Student: Which surface does this minibinder cover on the DUF4258 domain-containing protein from Sorangium cellulosum?

Target: MAAVLAEPLAPPAAKALILDTLANGEVTFSNHALDEMSKEDPDITEEEVFAVLRGGIVEPAEFRSGSWRYRVRAMGVYVVIAFRSEIRVKVVTAWRVRR

Starting binder: QPRRYYYTEEELAEIEEYLREQLERNERELRRLEAAGASEEEIEEARRRVRNGREINEGILRRGRENLERQRREQQ

Tutor: It covers the target's N-terminal loop around Leu5 and Ala6, the helix from Pro12 to Asn24, and nearby Arg54, using two helices and a tyrosine-bearing loop. All structures and changes in binding here come from prediction, not measurement.

Student: What happens with Y5W+I60M? Binder Tyr5 lies against target Leu22 and Ala23 and hydrogen-bonds to Arg54, while binder Ile60 touches target Leu17 and Asp20.

Tutor: The pair is predicted to weaken binding, and no reliable pose emerges. Tryptophan lacks the hydroxyl and methionine is more flexible, so either could be responsible.

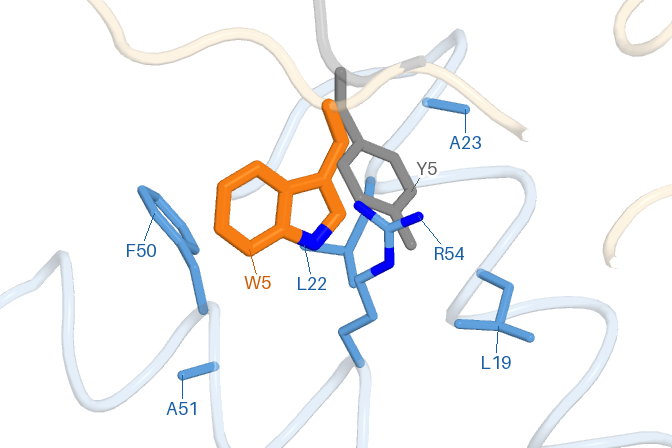
Y5W near target Leu22, Ala23 and Arg54, with the old side chain gray, the new one orange and target residues blue. Only one of the repeated predictions is pictured each time, with dashes for its possible hydrogen bonds; only those that persist from model to model count as bonds in the text.

Student: In E11W+L19N, binder Glu11 starts with a salt bridge to target Arg54, and binder Leu19 rests on target Ala16.

Tutor: The modelled interaction gets weaker, with uncertain placement. Losing both a charge pair and a nonpolar contact is a plausible cause.

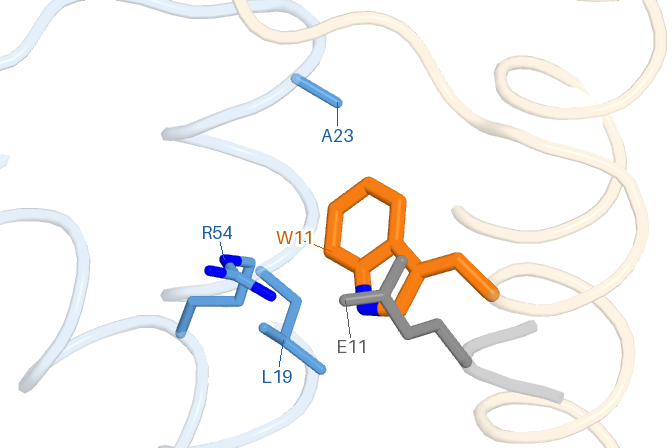
E11W beside target Leu19, Ala23 and Arg54.

Student: And L19Y+Q22T? Besides that leucine, it replaces binder Gln22, which hydrogen-bonds to the backbone of target Ala10 and touches Ala13.

Tutor: This is a predicted loss, without a dependable pose. Tyrosine may be too bulky, or threonine too short to reach the backbone.

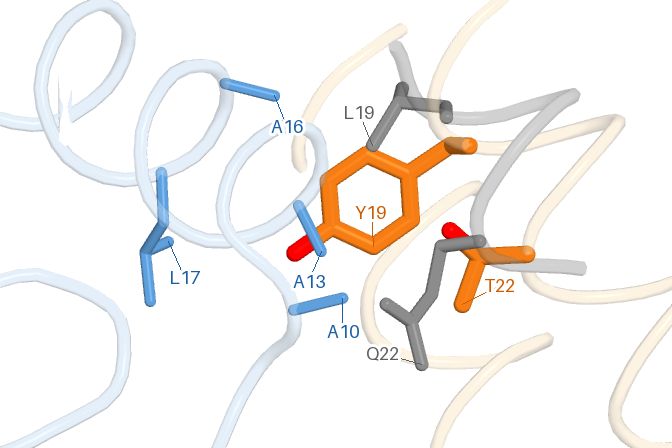
L19Y+Q22T with target Ala10, Ala13, Ala16 and Leu17.

Student: E11D+L19E changes the binder's partners for target Arg54 and Ala16 again. How does it fare?

Tutor: It is expected to reduce affinity, and the binder's position is unresolved. Aspartate keeps the charge but shortens the reach, while glutamate puts charge where a nonpolar contact was.

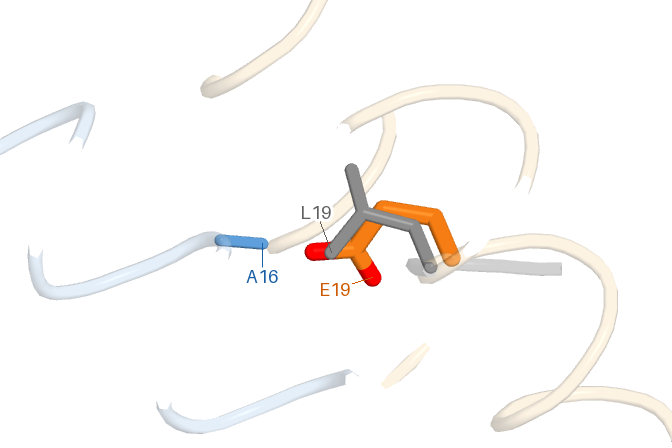
L19E near target Ala16, laid onto the parent's pose.

Student: What about N52S+R70E? Binder Asn52 only grazes target Val4, and binder Arg70 has no stable contact.

Tutor: It is predicted to strengthen binding and becomes the parent. Ser52 hydrogen-bonds to the backbone of target Val4 and Ala6. Binder Arg49 and Asn67 gain hydrogen bonds to the target's Ala6 backbone and Asn24 respectively, though binder Gln22 loses its bond. A small hydroxyl probably suits this exposed backbone, but Glu70, still making no lasting contact, could also contribute.

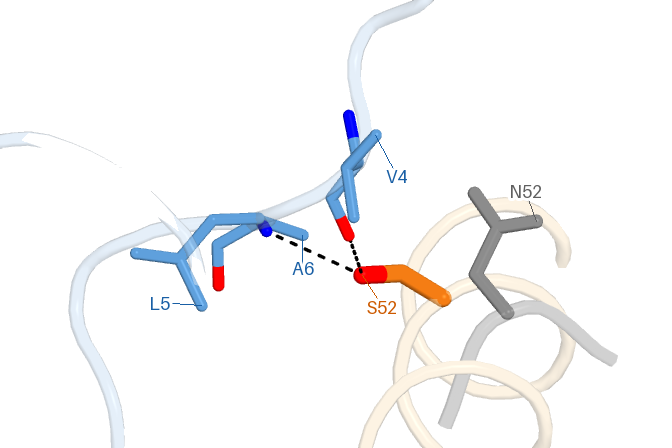
N52S beside target Val4, Leu5 and Ala6.

Student: R49V+S52V replaces two binder residues bonded to the target backbone, Arg49 at Ala6 and Pro8, and Ser52 at Val4 and Ala6.

Tutor: The predicted loss is large, and no trustworthy pose remains. Valine side chains cannot make those hydrogen bonds, which likely matters.

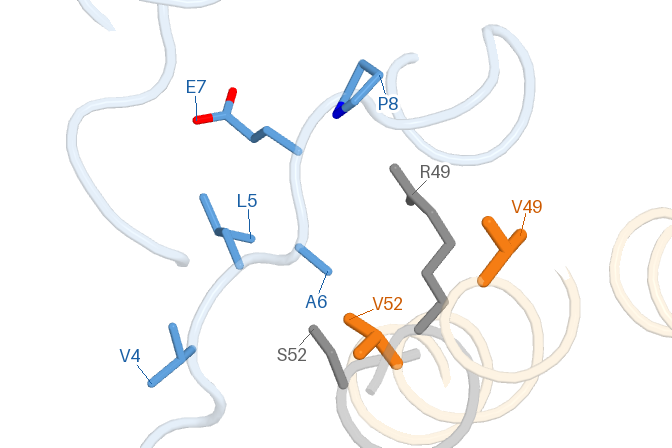
R49V+S52V along the target loop from Val4 to Pro8.

Student: Then R4Q+I56Y? Binder Arg4 touches target Phe50, and binder Ile56 touches target Leu5 and Glu86.

Tutor: It is predicted to destabilize the complex severely, leaving its arrangement unclear. Tyrosine may crowd the space by target Leu5, although losing the arginine could matter too.

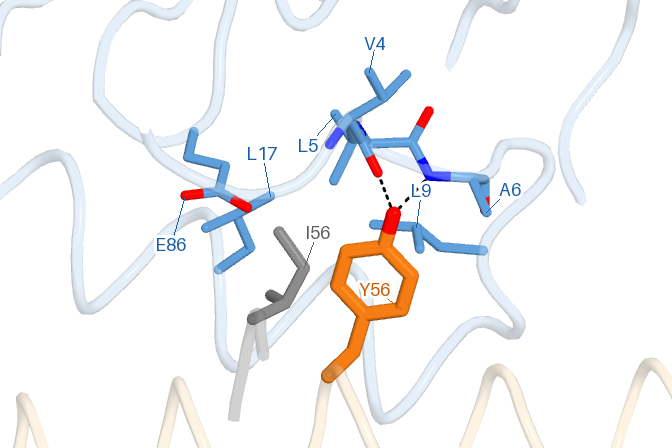
I56Y among target residues including Leu5, Leu17 and Glu86.

Student: What does I56V do alone, at that same contact with target Leu5 and Glu86?

Tutor: It gives a predicted gain and is carried forward. Val56 keeps the Leu5 contact and drops the one with Glu86. One less carbon may fit better beside that acidic side chain.

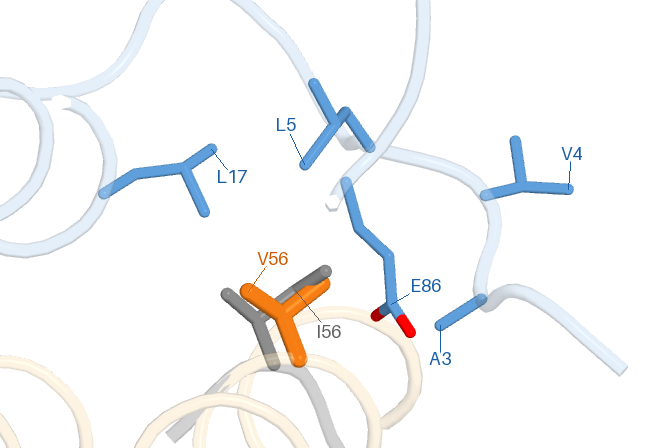
I56V near target Leu5, Leu17 and Glu86.

Student: In Q1D+Y18Q, binder Gln1 has no persistent contact, and binder Tyr18 leans on target Pro12.

Tutor: The modelled interaction gets much stronger, making this the parent. Asp1 has no regular partner, and Gln18 only brushes Pro12. Binder Gln22 shifts from target Ala13 to Ala10, and binder Ile60 gains target Ala16. Removing the ring may let the helices settle, but the contacts hardly explain so large a change, and neither substitution is isolated.

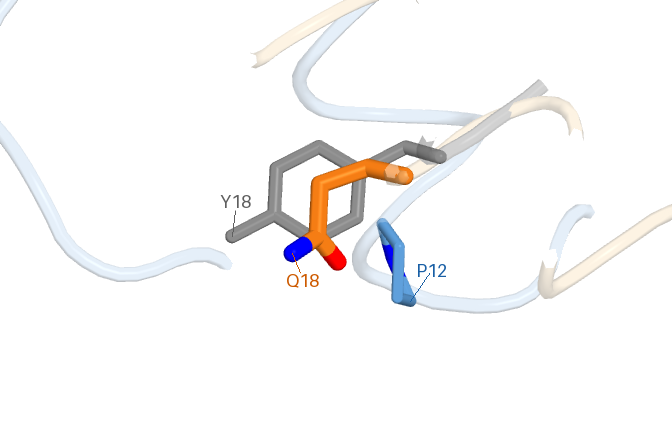
Y18Q beside target Pro12.

Student: How about L19A, shortening the binder leucine on target Ala16?

Tutor: It is expected to reduce affinity sharply. Ala19 loses steady contact, and binder Gln22 moves back from target Ala10 to Ala13. Leucine's nonpolar bulk appears to matter here, which also fits the variants containing asparagine, tyrosine or glutamate if its shape counts too.

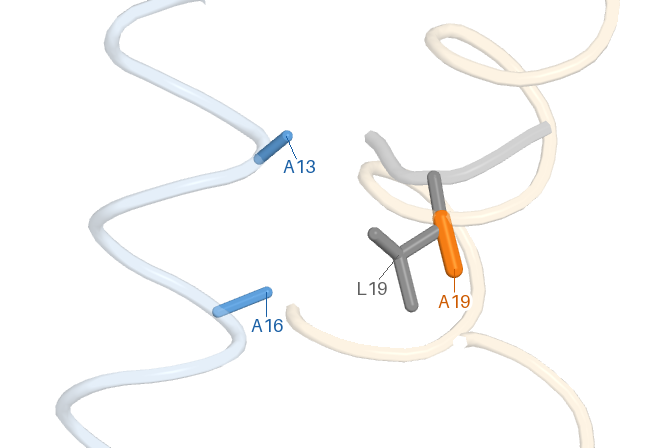
L19A facing target Ala13 and Ala16.

Student: And Y5L+I60F? Binder Tyr5 now covers target Leu19, Leu22, Ala23 and Arg54, and binder Ile60 covers target Ala16, Leu17 and Asp20.

Tutor: Binding is predicted to weaken greatly, with no convincing pose. Both replacements are hydrophobic, so shape is a likely problem: leucine lacks the broad ring, and phenylalanine may not fit.

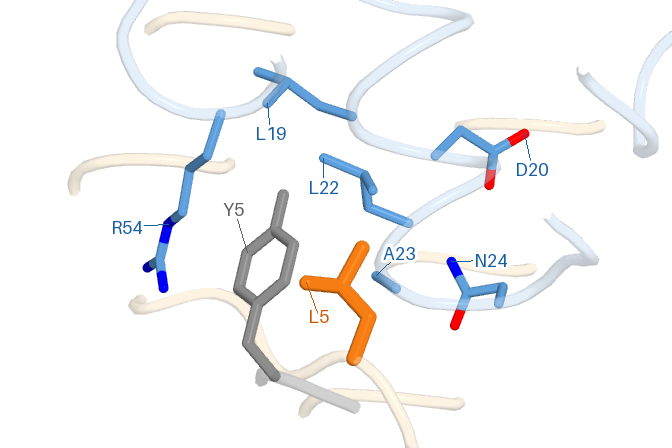
Y5L near target Leu19, Leu22, Ala23 and Arg54, laid onto the parent's pose.

Student: For R4V+R63G, binder Arg4 skims target Leu22, Ala23 and Asn24. Binder Arg63 forms salt bridges with target Asp20 and Glu86 and touches Asn24 and Ile87.

Tutor: That brings a large predicted loss and an uncertain pose. Glycine cannot bridge the acids and tends to loosen helices, making it the likelier, though unproven, cause.

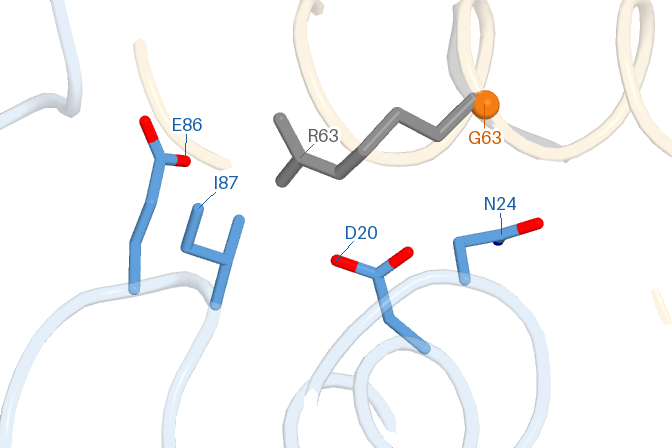
R63G with target Asp20, Asn24, Glu86 and Ile87, laid onto the parent's pose.

Student: R4F+I60L changes the same lightly touching arginine, plus the binder isoleucine over target Ala16, Leu17 and Asp20.

Tutor: The modelled interaction gets far weaker, and placement is unreliable. Isoleucine's branching may matter, since leucine is the same size, but Phe4 could equally be responsible.

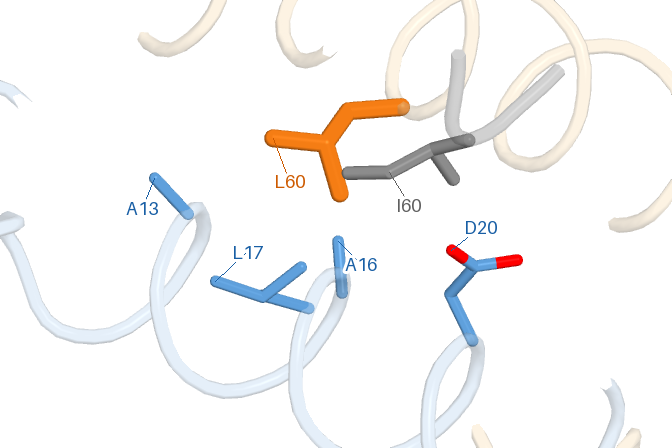
I60L near target Ala13, Ala16, Leu17 and Asp20.

Student: What of R49K+S52E? Binder Arg49 bonds to the backbone of target Ala6, Glu7 and Pro8, and binder Ser52 to that of Val4 and Ala6.

Tutor: It is predicted to destabilize the complex markedly. Lys49 makes no stable contact, Glu52 merely rests on target Ala6, and binder Gln22 leaves target Ala10. Positive charge alone seems insufficient: lysine lacks arginine's spread of hydrogen-bond donors, and glutamate cannot donate as serine does.

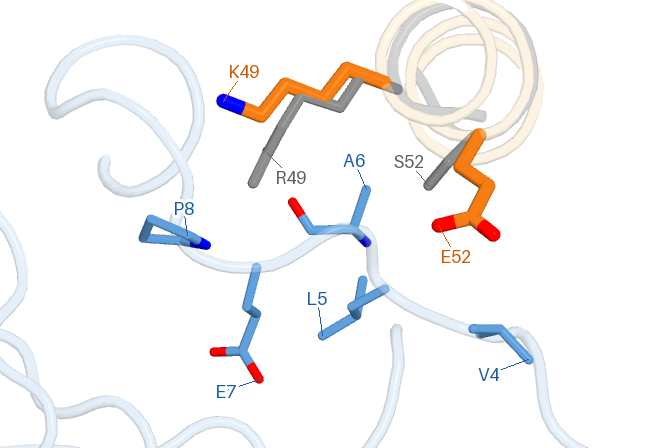
R49K+S52E along target Val4 to Pro8.

Student: With E11D+E55F, binder Glu11 is paired with target Arg54, while binder Glu55 hardly reaches target Ala3.

Tutor: Affinity is expected to fall steeply, and no clear pose is found. Both variants containing Asp11 lose, consistent with a need for glutamate's length, but each has a second substitution.

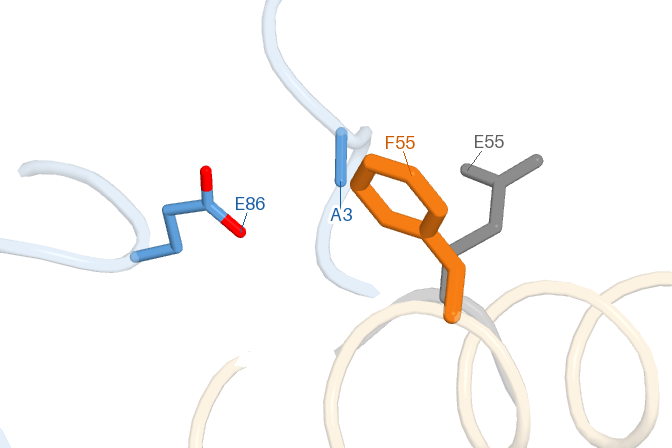
E55F near target Ala3 and Glu86.

Student: And G59R+I60F? Binder Gly59 sits at the edge of target Glu86, beside Ile60 on the target helix.

Tutor: It is predicted to weaken binding substantially, without a settled pose. Arginine could in principle pair with Glu86, but two larger neighbors may overfill the space.

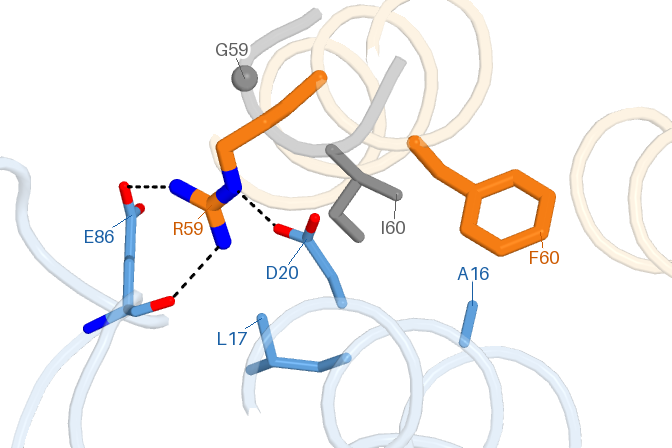
G59R+I60F with target Ala16, Leu17, Asp20 and Glu86.

Student: I15A+R49I replaces binder Ile15, which touches target Leu19, and the arginine bonded to the target loop.

Tutor: The result is a heavy predicted loss with doubtful placement. Alanine offers less nonpolar surface, and isoleucine has no side-chain donors, so both may contribute.

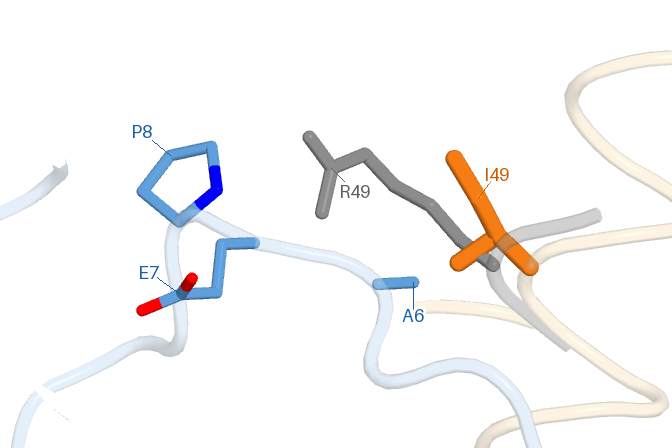
R49I beside target Ala6, Glu7 and Pro8.

Student: What about R49W+V56I, changing that arginine and the binder valine on target Leu5?

Tutor: The modelled interaction gets much weaker. Trp49 lies against target Ala6 and Pro8 without the backbone bonds, and Ile56 still touches target Leu5. Packing apparently cannot replace those bonds, though restoring isoleucine also undoes an earlier predicted gain.

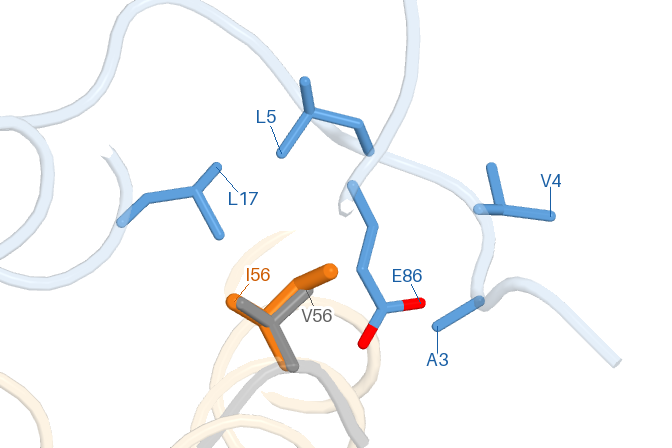
V56I near target Leu5, Leu17 and Glu86.

Student: Which design comes out best overall?

Tutor: The one carrying Q1D+Y18Q+N52S+I56V+R70E. It is predicted to bind much more strongly than the start, with a confidently modelled interface.

Final binder: DPRRYYYTEEELAEIEEQLREQLERNERELRRLEAAGASEEEIEEARRRVRSGREVNEGILRRGRENLEEQRREQQ

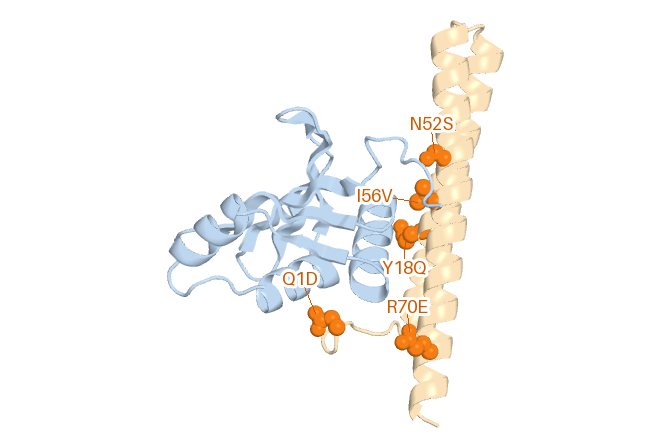
The final complex, with the target pale blue, the binder pale orange and the substituted side chains as orange spheres.

Student: So what does this target want from a binder?

Tutor: The predictions favor hydrogen bonds to its N-terminal backbone, supplied by binder Arg49 and Ser52. They favor closely fitting nonpolar side chains: binder Val56 on target Leu5, binder Leu19 and Ile60 around target Ala16, and binder Tyr5, Tyr7 and Ile15 around target Leu19. They also favor keeping long charged partners, binder Glu11 for target Arg54 and binder Arg63 for target Asp20 and Glu86.

The evidence is clearest at binder positions 19 and 56, where single substitutions isolate the effect; elsewhere it rests on pairs or on modelled contacts. The predictions argue against shrinking binder Leu19, adding bulk around binder positions 56 to 60, shortening the salt-bridge partners, or trading backbone hydrogen bonds for hydrophobic contact.